A histidine sits among leucines and alanines on a helix of the target, the bacterial enzyme UDP-4-amino-4,6-dideoxy-N-acetyl-beta-L-altrosamine N-acetyltransferase. A 63-residue minibinder is modelled against this surface.

Target sequence: MIFLRELTRSDLQNTLRWRQDPLLVENLGEPFRYINPETEAAWFEAYLQNRAQNVRLAICESETQTHIGNLNLTQIHAVHRSAEFSILIGEAEARGKNYGTLATRLGLKHAFEDLHLNRVYLQHREDNLAAHTLYLKTGFQVEGCLRQAYFKQGHYLNAVVMSILAEDYFRNSTSTC

Starting binder: SMILTEEDLEFLLERLRKLRAEYRRAGSRKTGEDIELAIRFIRQYFDENGLSEAAFQAAVAAA

This is the structural model for those sequences.
């Protein structure tokens, strides 16, 4: 089992460690950069000043209370009622246990039921089978392709664009009726 | 990053079956593109698990 809570300052020891792993950063679609604790702390302080537009959550394993990953709703738009979604399972020992799928379901529940968003969207690198499968299983639908949006090992890759609407989320939640 | 299971493969194959059924009924460009993407991810599963090209072709054909 897992639960979500808001990211705290003490979590930054883990987030910093994960950011320094080039393989994990590659899967996030961002360039690897060396980052010191002061830079990570400054990022967190900036988040605290902009919580209206961003939700930053820790994914925690219930049995151990261990912080194992992050889940984010970013670029929250008050008028369009939309947000960008991202997720990372940072601890290697926590992978392969369906925690990404479970965390995504909890994040979508928060987005639609608590924040009253209409649209949650994301993109992932076209060769990311695990992300694609996770998002399909949680109700995201493919809506497009961004040409050559990622660079990997000397060549460009497309991004798959996916989204889930409030009507899709609530239809799935009531399908048992 | 995330480890896929045999249940995940069955999910992907079932999605391919549904997309093909929709394509036969309506034939949209988007559904065709979704089929191509689904097949690519199934191939990636087979490659990452060391499964043969023959096994891949049989699984996709059966869907």
């Amino acid at each position: 089992m897992i639960f979500l809570r808001e990211l705290t300052r003490s979590d930054l020891q883990n987030t910093l460690r994960w950011r320094q792993d080039p393989l994990l950063v590659e899967n996030l679609g961002e360039p690897f950069r060396y980052i010191n604790p002061e830079t990570e702390a400054a990022w967190f302080e900036a988040y605290l000043q902009n919580r209206a537009q961003n939700v930053r959550l820790a994914i925690c394993e219930s049995e151990t209370q261990t912080h194992i990953g992050n889940l984010n709703l970013t670029q929250i738009h008050a008028v369009h009622r939309s947000a960008e979604f991202s997720i990372l399972i940072g601890e290697a020992e926590a992978r392969g246990k369906n925690y990404g799928t479970l965390a995504t379901r909890l994040g979508l529940k928060h987005a639609f039921e608590d924040l009253h968003l209409n649209r949650v969207y994301l993109q992932h690198r076209e060769d990311n089978l695990a992300a694609h499968t996770l998002y399909l299983k949680t109700g995201f639908q493919v809506e497009g392709c961004l040409r050559q949006a990622y660079f990997k090992q000397g060549h460009y890759l497309n991004a798959v664009v996916m989204s889930i609407l409030a009507e899709d989320y609530f239809r799935n939640s009531t399908s048992t009726c | 990053s995330m480890i896929l299971t045999e249940e995940d493969l069955e999910f992907l194959l079932e999605r391919l079956r549904k997309l093909r059924a929709e394509y036969r009924r309506a034939g949209s460009r988007k559904t065709g593109e979704d089929i191509e993407l689904a097949i690519r991810f199934i191939r990636q599963y087979f490659d990452e698990n060391g499964l043969s090209e023959a096994a891949f072709q049989a699984a996709v054909a059966a869907a």

Every structure and outcome here comes from computation, and none from experiment. Each mutant is made from, and compared with, the working design, the best one so far. Edited positions always belong to the binder.

## Mutant 1: I3V

Problem: Ile3, in the binder's opening loop, has no steady target contact. Is I3V predicted to bind more strongly or more weakly than the working design?

Solution: Neither, so Ile3 stays. Valine also finds no lasting partner, and the missing methyl group probably matters little.

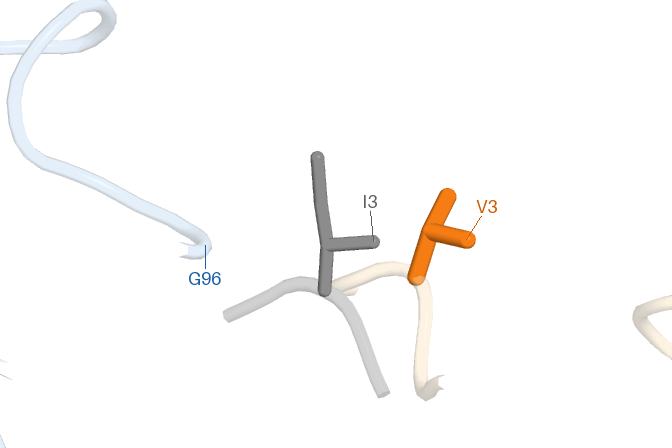
I3V near target Gly96, with the old side chain gray, the new one orange and the target's residues blue. In every panel, a dashed line is a polar contact in that particular model; the text follows the consensus of the predictions, so the two can differ.

## Mutant 2: L4F

Problem: Leu4, in the same loop, rests on target Leu129, Ala130 and Thr133. Does L4F enhance predicted binding?

Solution: Yes, and it carries forward. The phenylalanine lies against Leu129 and Thr133. A nonpolar group suits this patch, but with no new partner, the contacts do not explain the gain.

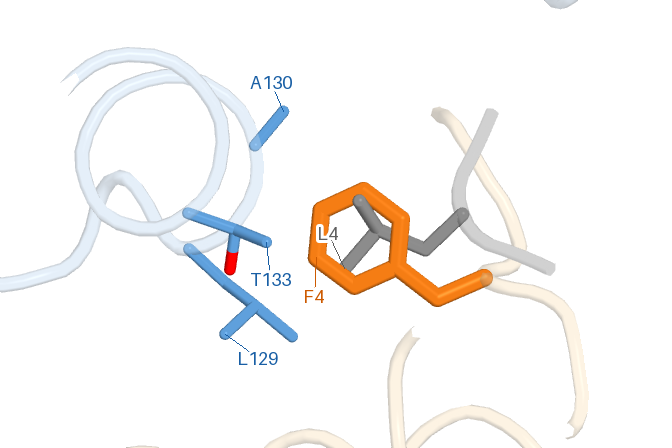
L4F with target Leu129, Ala130 and Thr133.

## Mutant 3: G27P

Problem: Gly27, in a loop, makes no steady contact with the target. With G27P, does the modelled binder hold on any differently?

Solution: Yes, it is predicted to hold better, and Pro27 is kept. Proline does not engage the target either. Its ring restricts the backbone and may steady the link between the binder's helices.

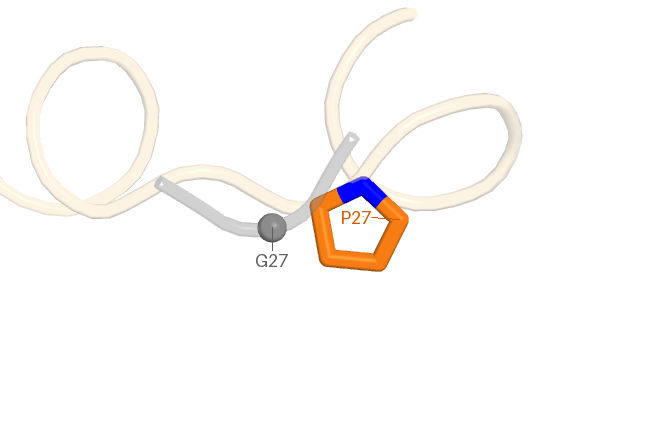
G27P, with no target residue near enough to draw.

## Mutant 4: E48V

Problem: Glu48, on the binder's second helix, only grazes target Leu129. Does E48V make a stronger or a weaker predicted binder?

Solution: Neither, and Glu48 remains. Valine has no steady contact. Elsewhere, binder Phe41 reaches target His124 and Val160, while Ile3 leaves target Arg95 and Gly96; such small shifts may cancel.

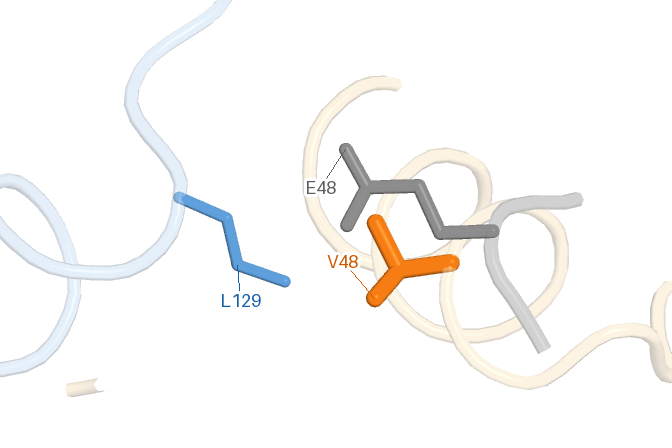
E48V beside target Leu129.

## Mutant 5: D8L

Problem: Asp8, on the first helix, touches target Thr133 and forms a salt bridge with Lys137. Is modelled binding enhanced by D8L?

Solution: No, it is essentially unaltered, so Asp8 stays. Leucine keeps Thr133 but cannot pair with the lysine. Binder Leu12 meets target Leu129 as Phe4 loses its packing. The salt bridge appears dispensable here.

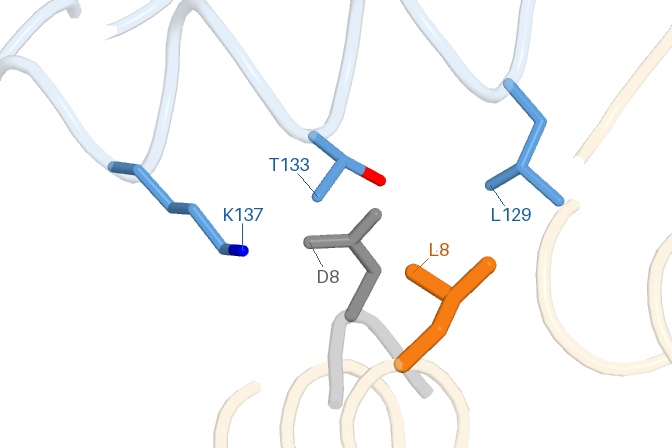
D8L with target Leu129, Thr133 and Lys137.

## Mutant 6: S1I, R15K and K30V

Problem: Ser1, at the binder's tip, brushes the target around Ile89, Arg95 and Gly96. Arg15, on the first helix, leans on target Leu136, and Lys30, on the second, hydrogen-bonds to the backbone of target Val142. Do S1I, R15K and K30V together change the predicted hold?

Solution: Yes, it weakens greatly, and all are dropped. The mutant cannot be placed reliably on the target. Valine cannot supply lysine's hydrogen bond, but no single edit can be blamed.

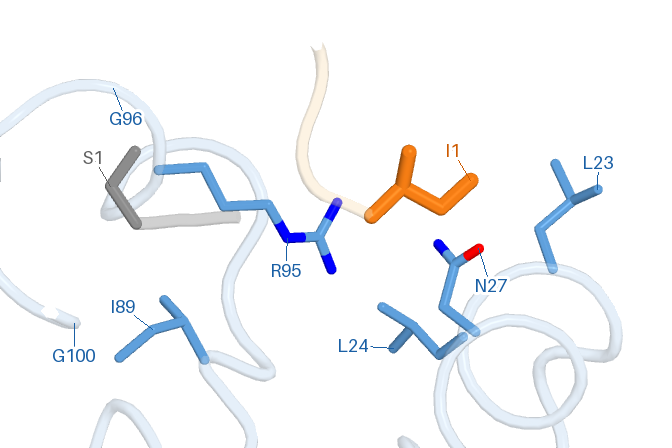
S1I, laid onto the earlier design's pose, with target Ile89, Arg95 and Gly96.

## Mutant 7: Q44Y

Problem: Gln44, on the second helix, touches target Asp127 and hydrogen-bonds to its backbone. Is Q44Y expected to be a stronger binder or a weaker one?

Solution: Much weaker, so Gln44 stays. Tyrosine still meets Asp127, but without the hydrogen bond. A rigid ring probably cannot present a donor where the flexible amide does.

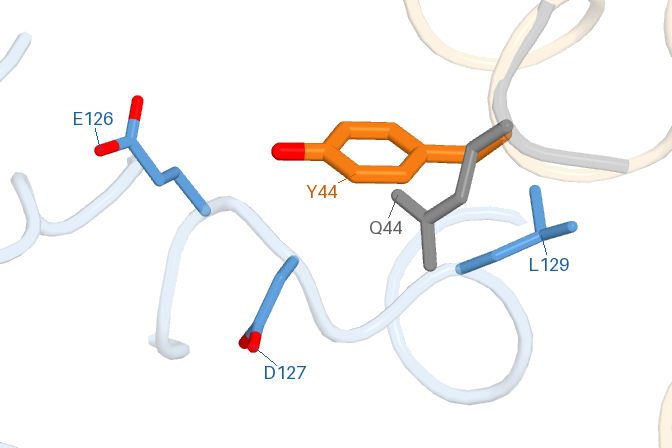
Q44Y with target Glu126, Asp127 and Leu129.

## Mutant 8: Y45N

Problem: Tyr45, next along that helix, lies against target Leu129. Does Y45N improve computed binding?

Solution: No, it diminishes it, and Tyr45 is retained. Asparagine hardly reaches Leu129, and binder Leu37 loses target His132. A short polar side chain is likely a poor cover for an exposed leucine.

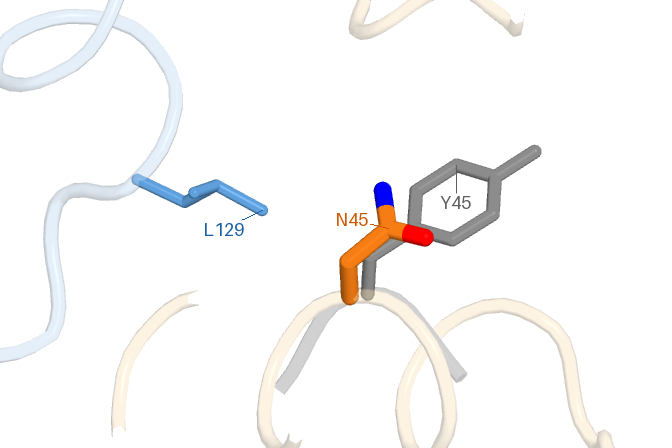
Y45N beside target Leu129.

## Mutant 9: F4V

Problem: In the working design's current model, Phe4 covers target Leu129, Ala130 and Thr133. If we swap in F4V, does the predicted grip change?

Solution: Yes, it tightens, and Val4 carries forward. Valine keeps Leu129 and Ala130; binder Gln44 gains Leu129, while Leu37 loses target His132. Both a larger and a smaller residue now surpass the original leucine, so size alone is no explanation.

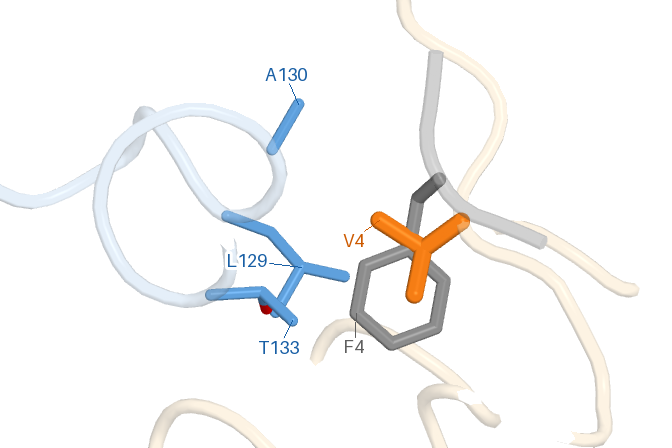
F4V with target Leu129, Ala130 and Thr133.

## Mutant 10: F41A

Problem: Phe41, on the second helix, nestles against target Glu126, Leu129 and His132. Is F41A a stronger or a weaker binder in the model?

Solution: Far weaker, and it is set aside. No convincing bound arrangement emerges. A methyl group presumably leaves empty the space that the ring fills in this pose.

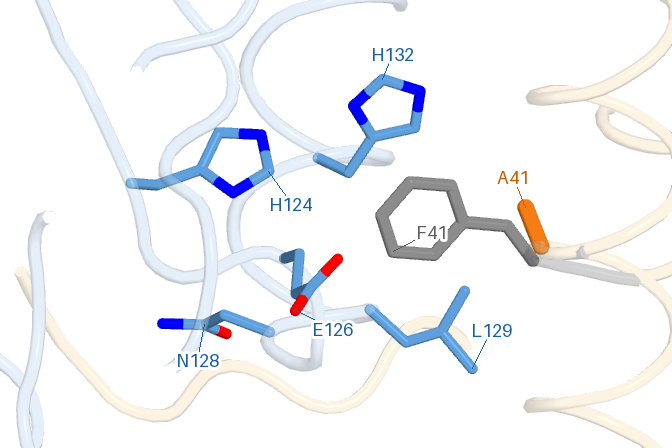
F41A, laid onto the earlier design's pose, with target Glu126, Leu129 and His132.

## Mutant 11: F41L

Problem: Phe41 again starts against target Glu126, Leu129 and His132. Is predicted binding enhanced by F41L?

Solution: No, it falls sharply, and Phe41 stays. The mutant's placement is again uncertain. Nonpolar character alone seems insufficient, suggesting that this pose relies on the broad, flat ring.

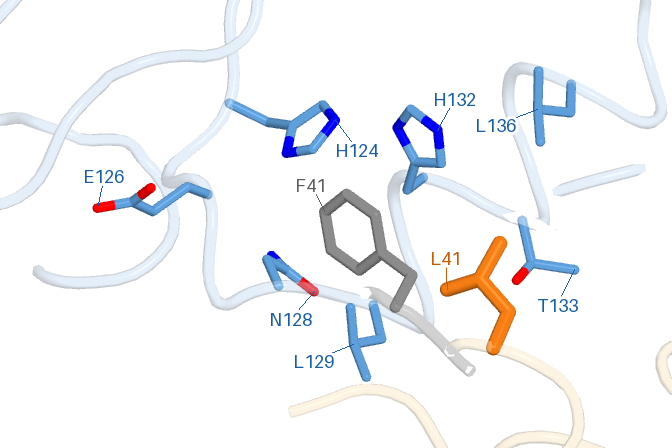
F41L with target Glu126, Leu129 and His132.

## Mutant 12: K30F

Problem: Lys30 donates a hydrogen bond to the backbone of target Val142. Does K30F alter the modelled hold?

Solution: Yes, it loosens, so Lys30 remains. Phenylalanine settles against Val142 and Glu143 but has no donor. The packing apparently does not repay the lost bond.

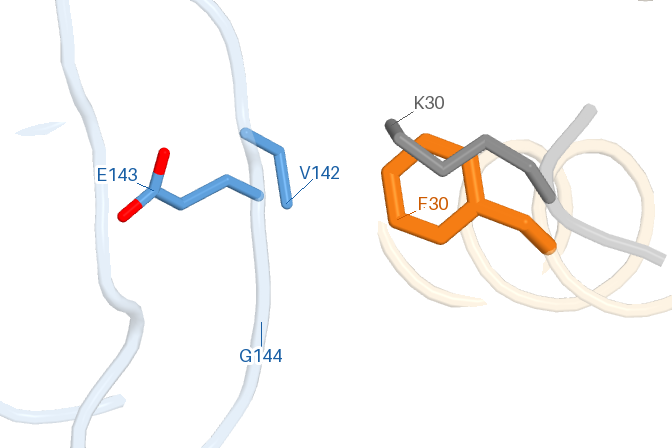
K30F with target Val142, Glu143 and Gly144.

## Mutant 13: F11D

Problem: Phe11, on the first helix, rests on target Leu136 and Lys137. Should F11D bind more strongly or more weakly, by prediction?

Solution: Much more weakly, and Phe11 is kept. The model finds no dependable placement. Aspartate could in principle pair with lysine, but this spot probably needs nonpolar cover for the leucine and the lysine's carbon chain.

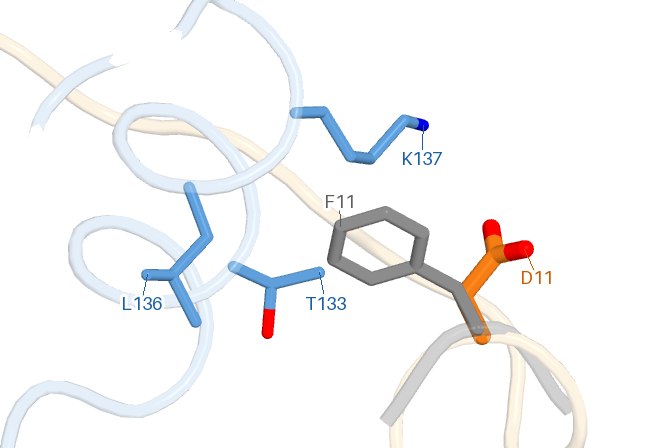
F11D, laid onto the earlier design's pose, with target Thr133, Leu136 and Lys137.

## Mutant 14: S1M, M2L and F41A

Problem: Ser1 now touches target Arg95, Met2 beside it touches Ala130, and Phe41 meets Glu126, Leu129 and His132. Do S1M, M2L and F41A together enhance predicted binding?

Solution: No, they greatly diminish it, and the working design stands. The binder shifts. Met1 contacts target Asn27 and Arg95 and makes a backbone hydrogen bond with Ile89, Leu2 reaches Ala131 and Leu134, and Ala41 only skims Leu129 and Thr133. Binder Thr5 and Glu7 engage the target's loop, but Val4 loses Leu129, and Lys30 and Leu37 leave Val142. The new contacts seemingly fail to replace the old.

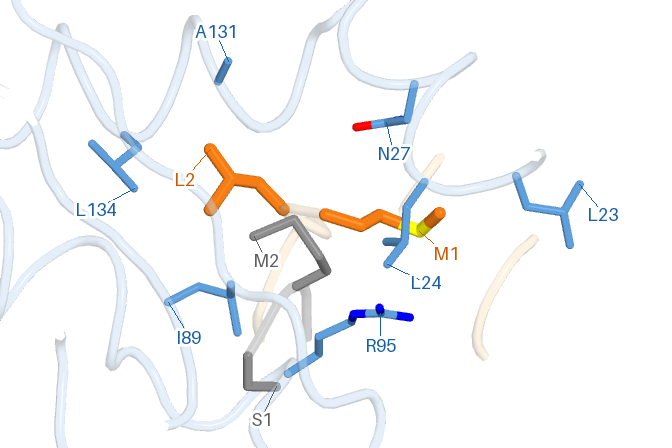
S1M and M2L, with the old binder laid onto the new pose, near target Asn27, Ile89, Arg95, Ala131 and Leu134.

## Mutant 15: M2L, V4L and F41A

Problem: Met2 touches target Ala130, Val4 touches Leu129 and Ala130, and Phe41 meets Glu126, Leu129 and His132. With M2L, V4L and F41A, does the modelled binder hold on differently?

Solution: Yes, its predicted hold improves, and all three edits carry forward. The binder shifts here too. Leu2 sits on target Ala131 and Leu134, Leu4 on Ala130 and Thr133, and Ala41 on Leu129. Binder Ser1 hydrogen-bonds to Ile89 and Arg95, while Lys30 and Leu37 release Val142.

A better-seated opening loop may make the ring at position 41 unnecessary. This mutant differs from the previous one at both positions 1 and 4, so neither Ser1 nor Leu4 earns the credit alone.

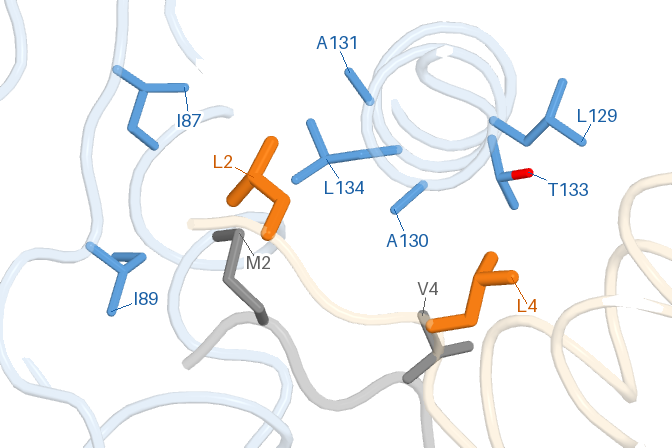
M2L and V4L, with the old binder laid onto the new pose, near target Ala130, Ala131, Thr133 and Leu134.

## Mutant 16: R40F

Problem: In the shifted pose, Arg40 on the second helix just brushes target Leu129. Is R40F predicted to be a stronger binder or a weaker one?

Solution: A weaker one, so Arg40 stays. Phenylalanine does lie against Leu129, a chemically reasonable match, so the contacts leave the loss unexplained.

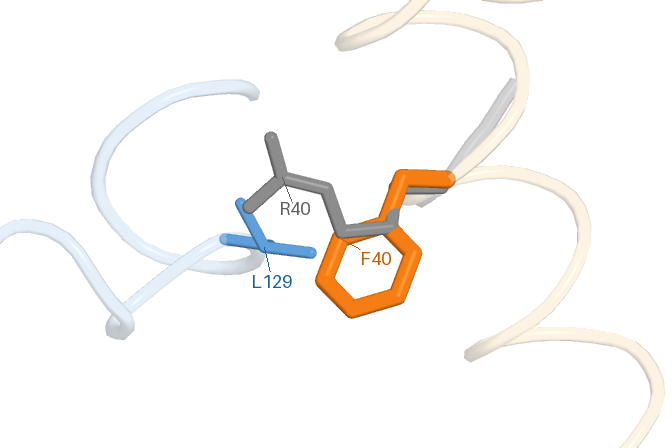
R40F beside target Leu129.

## Mutant 17: I3V

Problem: Ile3 now rests against target Arg95. Does I3V enhance computed binding in this setting?

Solution: No, it is essentially unchanged, and Ile3 remains. Valine keeps the Arg95 contact, suggesting that either branched side chain suffices.

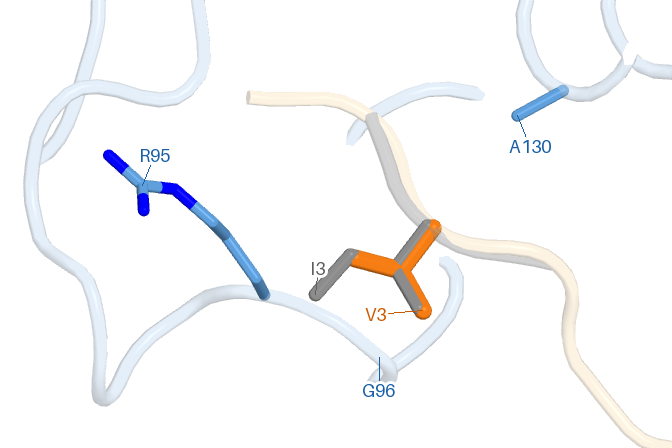
I3V with target Arg95, Gly96 and Ala130.

## The resulting design

Mutant 15 is the best overall, with a confidently modelled interface and far better predicted binding than the start. Its net edits are M2L, G27P and F41A, since position 4 returns to leucine.

Final binder: SLILTEEDLEFLLERLRKLRAEYRRAPSRKTGEDIELAIRAIRQYFDENGLSEAAFQAAVAAA

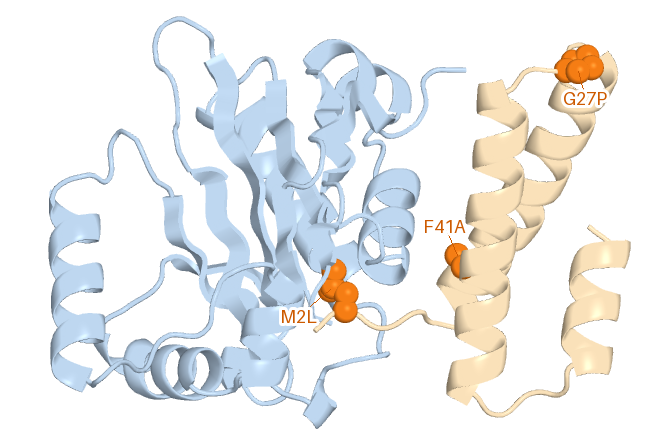
The final complex, with the target pale blue, the binder pale orange and side chains that differ from the start as orange spheres.

## What this target wants

The predictions favor nonpolar cover along the target helix from Leu129 to Lys137. Binder Leu2 fits against Ala131 and Leu134, Leu4 against Ala130 and Thr133, and Phe11 against Thr133, Leu136 and Lys137. Binder Leu12, Arg15, Leu37 and Ala41 complete that cover.

Polar contacts secure the edge. Binder Ser1 bonds to target Ile89 and Arg95, and Thr5 and Glu7 to Asn98. Binder Glu7 and Asp8 pair with Lys137, though Asp8 is replaceable in the earlier pose. Away from the interface, proline is favored over glycine at position 27.

Other preferences are seen with a particular pose. The earlier one favors phenylalanine at position 41, tyrosine over asparagine at 45, and the hydrogen-bond donors Lys30 and Gln44 over aromatic rings. Alanine at 41 succeeds only alongside Ser1, Leu2 and Leu4 in the shifted pose. The predictions advise against aspartate at 11, against shrinking Phe41 on its own, and against assuming that an added ring, as at 40, helps simply because it touches the target.